The site on this SnoaL-like domain-containing protein from Nocardioides posed a problem of mixed chemistry. Nonpolar side chains on its strands and helices lay among acids, arginines and histidines, so an antibody Fv had to cover greasy surface without stranding the polar groups beside it. All structures and binding effects described here were computed, and nothing was measured.

Target sequence: MDDPVVAQLAAYNAHDVDGFVACYAVDAVVTSGDGRSLMTGHAEMRDAYSRLFAHHADVHADVIERLCERDWVVDHERVLTGGETTGYVVAYQVRDGVISRVVILGD

Starting Fv: VH: EVQLVESGGGLVQPGGSLRLSCAASGFSLNFEQLTWVRQAPGKGLEWVSVIFFLPLKIYADSVKGRFTISRHNSKNTLFLQMNSLRAEDTAVYYCARGGYTGEIDVWGQGTTVTVSS VL: DIQMTQSPSSLSASVGDRVTITCRASQSVSNNLNWYQQKPGKAPKLLIFAASSLQTGAPSRFSGSGSGTDFTLTISSLQPEDFATYYCQQSGLTPIYTFGQGTKLEIK

A model of the two together, with the target as the first chain:
């Protein structure tokens, strides 16, 4: 897949954990906007997203707006779970055809 | 510095409802893994519920369908709505912070819930 | 779910004794095992995380060891303030946590 950010969204909405994790580097790091590490690597991501999909069968992400510059993609996402919608701004860094870094931006 | 302070415990009849609050100070609840842990009189620690930034909410089987965990980021407060309360829900309820690595490094002082006729 | 079994469930010891408490997980949790101390009427307090890392502020007489399924908390020379209940807790399958049933350490 030429665009791993698009591919991971499709896998997310299909609740396909293997397809989702495959879009990420083996040592990919997910951090908050203030720099805290939230998840690192495939094992932690597989565990977290497997639990999300198992516990929230309605989970679905929509990208409202996407910005691309160089090796970064920034998405404004809205995620439905349990009848509620949560908004996110997420920055993805793509290196060597996979997502190497995620920054979840907060308020 | 960093604190969690529970409130809202009390005496309630079986079948009743109660809402616990947990006010955080010294840190933002955004992106934190936050949990409720309870301890019945003379018993061990029992995990109740967790809320995570992946809009993930998970509940112990004993409380599923009756309890709801939530947070209000603007108030920096975690909540536990407890409905259809039973005698076995009698416990001290702790609100707690655990990172993704799971060690619970901040505990509140606890609030006592007594479910009795 | 991972079940955590502590041994012994209670223990009597004297000040100055070396004390060992064990914790067994029903499946591997790697090094994702934490230990807590709880005194009557108080919230638990983190002592050891990642099986063997001492929490800031915890006394150096506490140490943890093990990986996989078998873990040990050791108090090298028991002090009067160490009489408490100790809990292990797995965090290897976050966000779900499982606590051991506790070990009550009493003065002999």
């Amino acid at each position: 897949m030429d665009d791993p950010v698009v591919a991971q969204l499709a896998a997310y909405n299909a609740h396909d954990v293997d397809g989702f994790v495959a879009c990420y580097a083996v040592d990919a790091v997910v951090t908050s906007g203030d720099g805290r590490s939230l998840m690192t690597g495939h094992a932690e991501m597989r565990d977290a997203y497997s639990r999300l999909f198992a516990h929230h069968a309605d989970v679905h992400a929509d990208v409202i707006e996407r910005l691309c510059e160089r090796d970064w993609v920034v998405d404004h996402e809205r995620v439905l779970t349990g009848g509620e919608t949560t908004g996110y701004v997420v920055a993805y860094q793509v290196r060597d055809g996979v997502i190497s870094r995620v920054v979840i931006l907060g308020d | 510095e960093v604190q969690l302070v529970e409130s809202g415990g009390g005496l309630v009849q079986p079948g009743g409802s109660l809402r616990l609050s947990c006010a955080a100070s010294g840190f933002s609840l955004n992106f934190e893994q936050l949990t409720w842990v309870r301890q019945a009189p003379g018993k061990g620690l029992e995990w109740v519920s967790v809320i995570f930034f992946l809009p993930l909410k998970i509940y112990a089987d004993s409380v599923k369908g009756r309890f709801t965990i939530s947070r209000h980021n603007s108030k920096n407060t975690l909540f536990l709505q407890m409905n259809s309360l039973r005698a076995e829900d009698t416990a001290v309820y702790y609100c707690a912070r655990g990172g993704y690595t799971g060690e619970i490094d901040v505990w509140g002082q606890g609030t006592t819930v007594t479910v009795s006729s | 779910d991972i079940q955590m079994t502590q041994s012994p469930s209670s223990l009597s010891a004297s000040v100055g004794d070396r004390v060992t408490i064990t914790c067994r997980a029903s499946q591997s949790v790697s090094n994702n095992l934490n230990w807590y101390q709880q005194k009557p009427g108080k919230a638990p307090k983190l002592l050891i995380f990642a099986a063997s890392s001492l929490q800031t502020g915890a006394p150096s007489r506490f140490s943890g060891s093990g990986s996989g399924t078998d873990f040990t908390l050791t108090i090298s020379s028991l002090q009067p303030e160490d009489f408490a209940t100790y809990y292990c807790q797995q965090s290897g399958l976050t966000p779900i946590y499982t606590f051991g049933q506790g070990t009550k350490l009493e003065i002999k």

Numbering runs sequentially along each chain. Binder residues carry VH or VL, and unprefixed residues belong to the target. The starting design served as the first lead.

Round 1 combined VH F53G + VH L54P + VH Y100H + VL I96E. VH F53 had rested on L38, M39 and I104, and VH L54 on A48 and Y49. VH Y100 had lain against E44 and A48, while VL I96 grazed R51. Against the current lead, predicted binding fell far short. The variant had no reliable docking position. Stripping a ring from CDR-H2 and constraining the adjacent backbone could have dismantled a nonpolar contact surface, though no mutation was isolated.

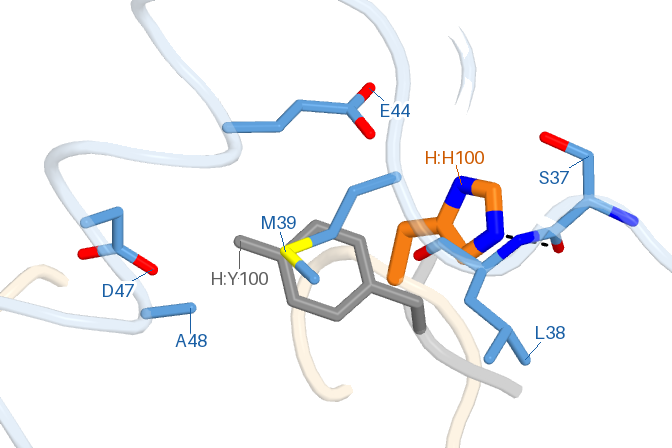
VH Y100H near target E44 and A48, with the old side chain gray, the new one orange and target residues blue. Throughout, dashed lines are the polar contacts of just the one model drawn; the description keeps to bonds found in a majority of the models.

Round 2 tried VH F53W + VH Y100R. Besides their nonpolar contacts, VH F53 had made a backbone hydrogen bond to Y88, and VH Y100 had bonded to the backbone of E44. With this pair, the binder was predicted to improve, and it became the current lead. The tryptophan kept the phenylalanine's contacts, while the arginine formed a salt bridge with E44 and a hydrogen bond to S37. A broader ring and a complementary charge were both plausible contributors.

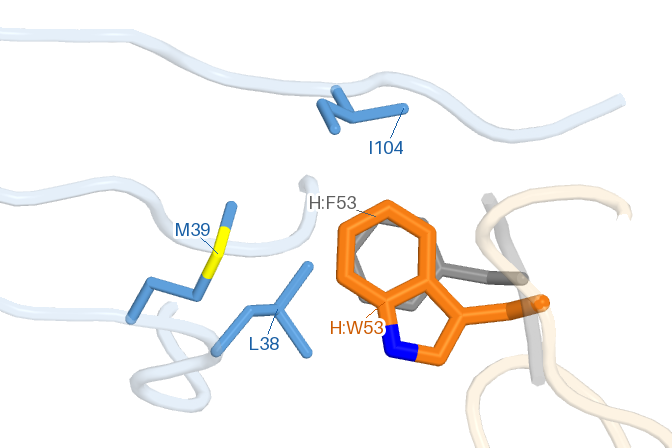
VH F53W beside target L38, M39 and I104.

Round 3 made VH P55G + VH I58L. The proline had sat against T81 and Y88, with a backbone hydrogen bond to T81, and the isoleucine had touched H55. These CDR-H2 mutations left predicted binding about as it was, so the lead stood. Leucine still reached H55, but glycine only brushed the target, and VH L54 slipped off A48 and L52. The contacts did not explain why those losses cost so little.

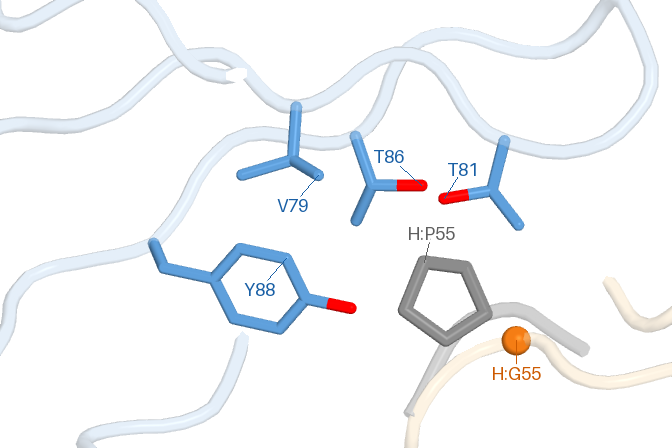
VH P55G near target V79, T81 and Y88.

Round 4 tested VH F52Y + VH R100K. VH F52 had just skimmed R51, whereas VH R100 engaged both S37 and E44. The comparison with the current lead was a predicted tie, and neither mutation was kept. The tyrosine found no lasting partner, and the lysine held the E44 salt bridge without the S37 bond. Positive charge thus seemed to matter more here than the exact side chain.

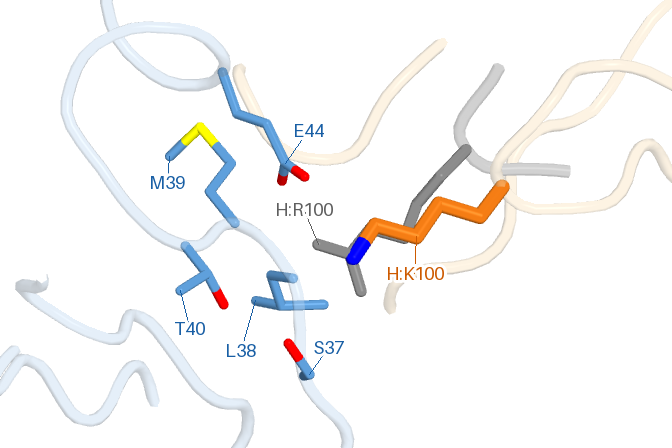
VH R100K near target S37 and E44.

Round 5 introduced VH F31Y + VH L54G + VH P55G + VL I96H. VH F31 had covered S32, L38, I104 and G106, VH L54 had met A48, Y49 and L52, and VH P55 had met T81 and Y88. VL I96 had no stable contact. Adopting the set meant a large predicted loss of binding, with no dependable model of the complex. Since VH P55G had been tolerated earlier, suspicion fell on the others, particularly the loss of leucine and the loop flexibility of adjacent glycines.

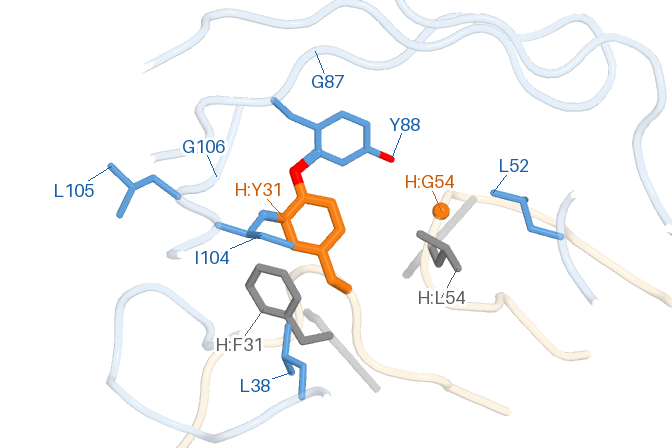
VH F31Y and VH L54G near target L38, L52 and I104.

Round 6 paired VH L56R + VL T94L. The leucine had nestled among R51, L52, H55 and H56, and the threonine had lightly touched R51. These CDR-H2 and CDR-L3 mutations sharply weakened predicted binding. No convincing placement emerged. An arginine would probably have been a poor fit between nonpolar L52 and positive R51, although the VL mutation could have shared the blame.

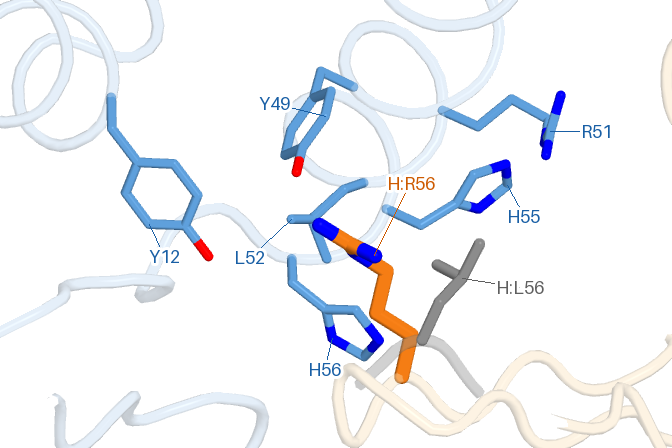
VH L56R laid onto the earlier design's pose, near target R51, L52, H55 and H56.

Round 7 made VH F31L + VH L56M, replacing the ring over S32, L38, I104 and G106 and the leucine in the R51 to H56 stretch. In predicted binding, the variant had the advantage over the current lead and replaced it. VH L31 kept S32 and I104 and added a backbone hydrogen bond to R36, while VH M56 retained R51, L52 and H56. Elsewhere, VH R71 gained a salt bridge with D107. Both positions stayed hydrophobic, and the smaller VH L31 may have let nearby polar groups settle closer.

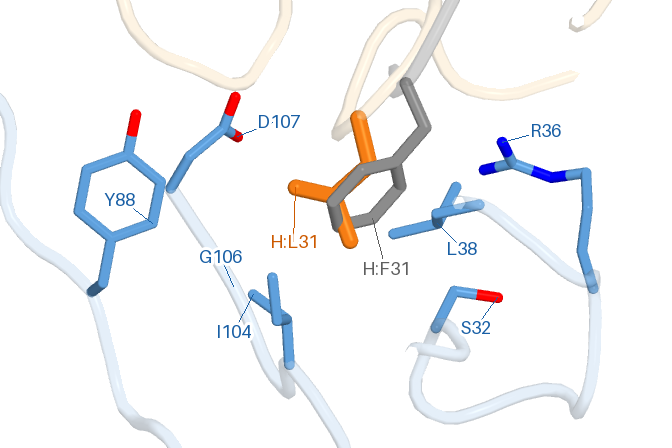
VH F31L near target S32, R36 and I104.

Round 8 tried VH E32Q + VH L54Y. The glutamate had formed a salt bridge with R36, and the leucine had leaned on A48 and Y49. Taking on both was predicted to cost a great deal of binding. The complex could not be modelled with confidence. Glutamine gave up the charge pairing, and tyrosine may have been too bulky against the helix; either could have been responsible.

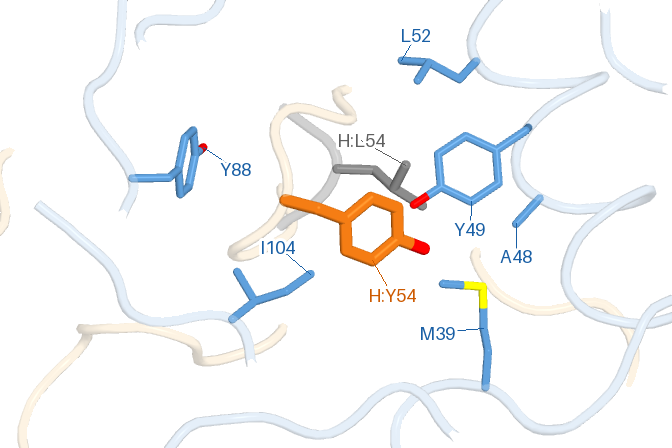
VH L54Y near target A48, Y49 and L52.

Round 9 combined VH N30R + VH L54I + VH M56L + VL L93P. VH N30 had hydrogen-bonded to R36 and D107, VH L54 had touched A48 and Y49, and VH M56 had touched R51, L52 and H56. VL L93 had no regular partner. These mutations across both chains strengthened predicted binding and were carried forward. VH R30 bonded to the backbones of L105 and G106 and took over the D107 salt bridge from VH R71. VH I54 kept A48, VH L56 met R51, L52 and H55, and the VL P93 backbone bonded to R51. The arginine's fit to the acidic C-terminus offered a likely, but unisolated, explanation.

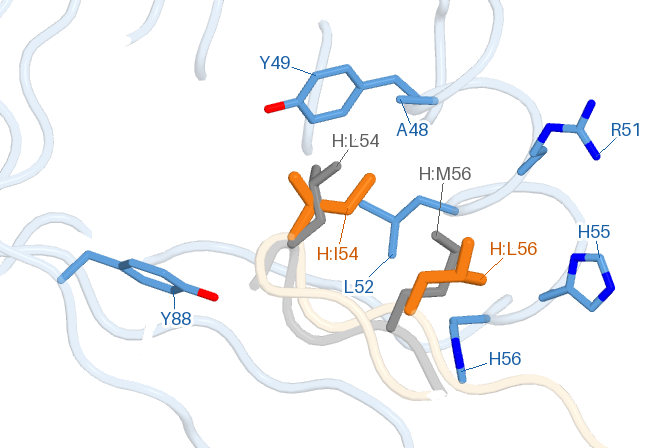
VH M56L and VH L54I near target A48, R51, L52 and H55.

Round 10 tested VH R30L + VH L31E + VH E32Y + VH P55N. In that order, the old residues had engaged L105 through D107, S32 and I104, R36, and V79, T81 and Y88. Predicted binding favored the current lead over this variant. VH L30 moved onto Y88 and I104, VH Y32 lay against R36, and VH N55 bonded to T86. VH E31 took up the R36 salt bridge but sat near the like charge of D34. That repulsion and the lost bonds to the C-terminus probably outweighed the new contacts.

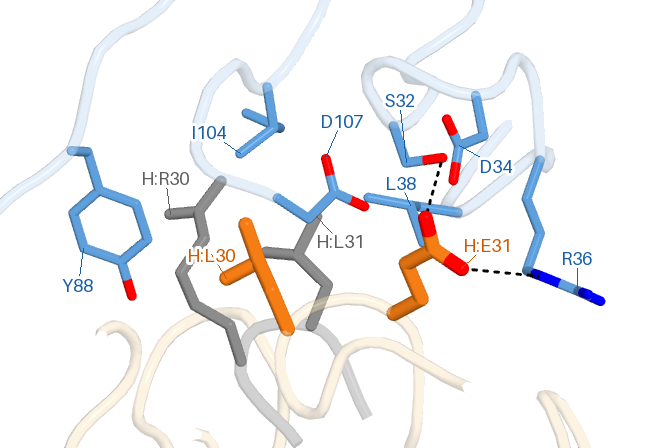
VH L31E and VH R30L near target D34, R36, I104 and D107.

Round 11 brought VH P55G + VH I58L + VL P93L + VL T94S. VH P55 had rested on V79, T81 and Y88, and VH I58 on H55, while both VL residues contacted R51. With these changes the expected result was better binding, making this the current lead. VH G55 made only glancing contact, VH L58 kept H55, and VH I54 reached L52. VL L93 let go of R51, but VL S94 hydrogen-bonded to it. Because the VH pair had tied in round 3, the gain probably came from the VL mutations or the changed background.

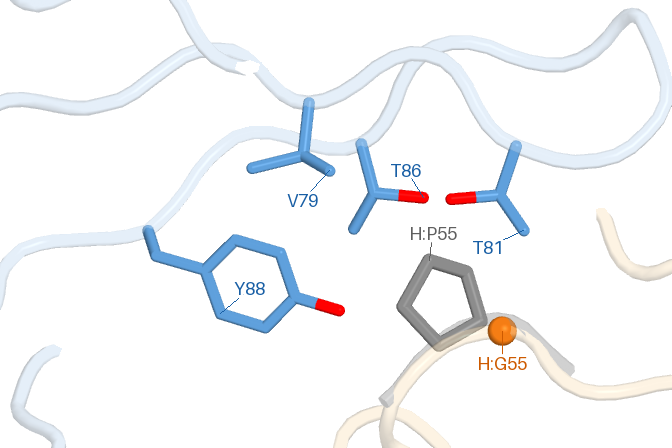
VH P55G near target V79, T81, T86 and Y88.

Round 12 made VH G55Q + VH K57Y. The glycine had hardly met the target, but the lysine had contacted H56, bonded to the G82 backbone and paired with E84. These CDR-H2 mutations weakened predicted binding and were dropped. Glutamine bonded to Y88, and tyrosine held H56 and touched T81. The added contacts apparently could not replace the lysine's salt bridge and its bond to G82.

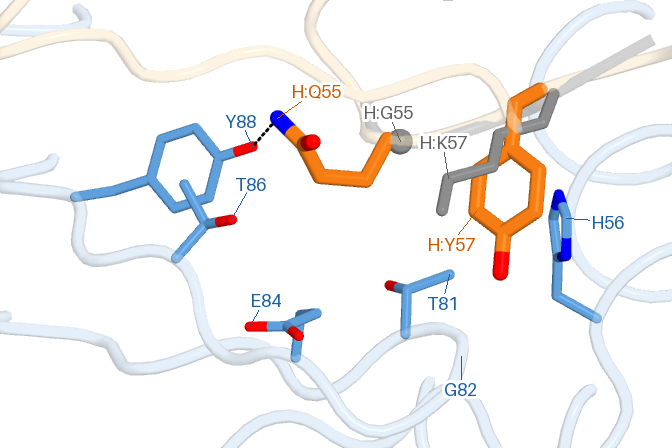
VH K57Y and VH G55Q near target H56, T81, E84 and Y88.

Round 13 introduced VH L31N + VH I51M + VH L58G + VH R100K. VH L31 had touched S32, I104 and D107, VH I51 had grazed E84, VH L58 had covered H55, and VH R100 had engaged S37, L38 and E44. The current lead held a wide advantage in predicted binding. VH N31 touched only L38, VH M51 and VH G58 had no persistent contacts, and VH K100 kept only E44. With lysine tolerated in round 4, losing the two leucines seemed the likelier cause.

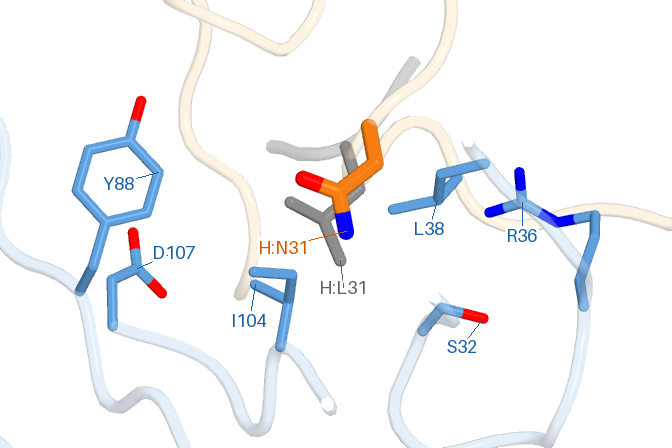
VH L31N near target S32, L38 and I104.

Round 14 tried VH R30E + VH I54L + VH L56M + VL S94H. VH R30 had bound L105 through D107, the two aliphatic residues had covered the helix from A48 to H55, and VL S94 had bonded to R51. The predicted result was a heavy loss of binding. VH L54 and VH M56, both present in earlier leads, stayed on the helix. VH E30 reached the D107 backbone without a salt bridge, VL H94 lost R51, and VH W53 lost its bond to Y88. Placing an acid beside D107 was a probable liability.

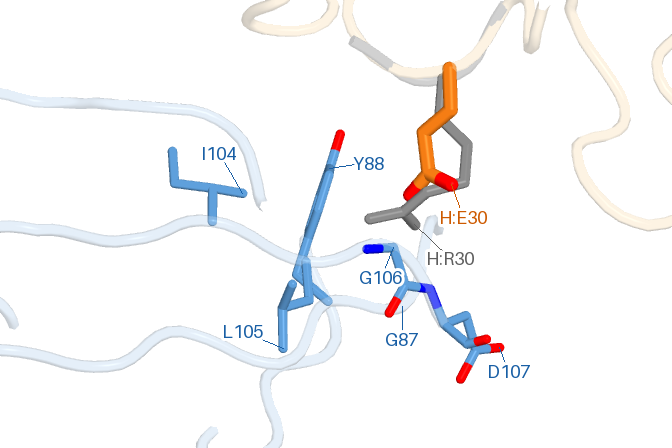
VH R30E near target L105, G106 and D107.

Round 15 paired VH G98I + VH I104M, at positions with no sustained target contact. These CDR-H3 mutations strengthened predicted binding and joined the current lead. Neither new side chain settled on the target, but VH R100 gained a bond to the S37 backbone, and VL G92 and VL I96 engaged R51. The effect was presumably indirect, perhaps through the shape of CDR-H3 or its fit against VL.

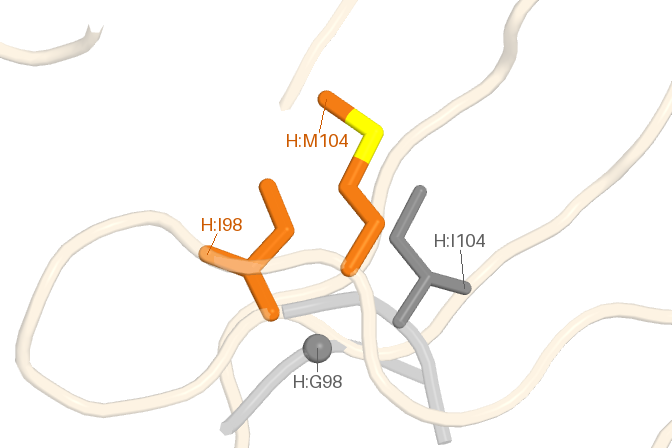
VH G98I and VH I104M, with no target residue close enough to be drawn.

Round 16 tested VH R30H + VH L58N. The arginine had bonded to the L105 backbone and lain against D107, and the leucine had rested on H55. The variant trailed the current lead by a large margin in predicted binding. Histidine touched Y88 instead of the C-terminus, and asparagine scarcely reached H55. Shorter reach at one position and lost nonpolar contact at the other could both have contributed.

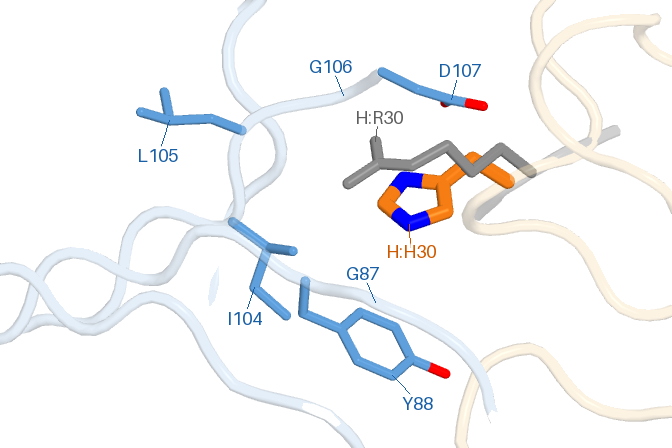
VH R30H near target Y88, L105 and D107.

The round 15 design was the best overall, with a confidently modelled interface and predicted binding far better than at the start.

Final Fv: VH: EVQLVESGGGLVQPGGSLRLSCAASGFSLRLEQLTWVRQAPGKGLEWVSVIFWIGLKLYADSVKGRFTISRHNSKNTLFLQMNSLRAEDTAVYYCARIGRTGEMDVWGQGTTVTVSS VL: DIQMTQSPSSLSASVGDRVTITCRASQSVSNNLNWYQQKPGKAPKLLIFAASSLQTGAPSRFSGSGSGTDFTLTISSLQPEDFATYYCQQSGLSPIYTFGQGTKLEIK

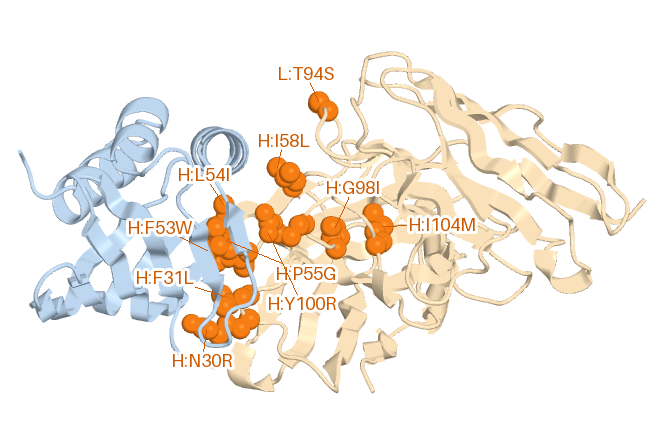
The final complex, with the target pale blue, the binder pale orange and side chains that differ from the start as orange spheres.

The predictions favored a hydrophobic center ringed by matched charges, although mutations always came in groups and individual preferences remained inferences. The strand surface around L38 and I104 suited an aromatic residue at VH 53 and leucine at VH 31. The helix from A48 to H55 suited medium aliphatic side chains: isoleucine or leucine at VH 54 and VH 58, and leucine or methionine at VH 56. Around the rim, the favored partners were VH R30 for L105 and D107, VH E32 for R36, VH K57 for E84, and arginine or lysine at VH 100 for E44. CDR-L3 offered backbone hydrogen bonds to R51, and VH 55 tolerated proline or glycine.

The predictions argued against variants that put glycine or polar residues in the hydrophobic positions, proline or tyrosine at VH 54, acids near D34 or D107, or arginine at VH 56 beside R51. They also disfavored variants that gave up the charge at VH 30, VH 32 or VH 57, even when new contacts formed.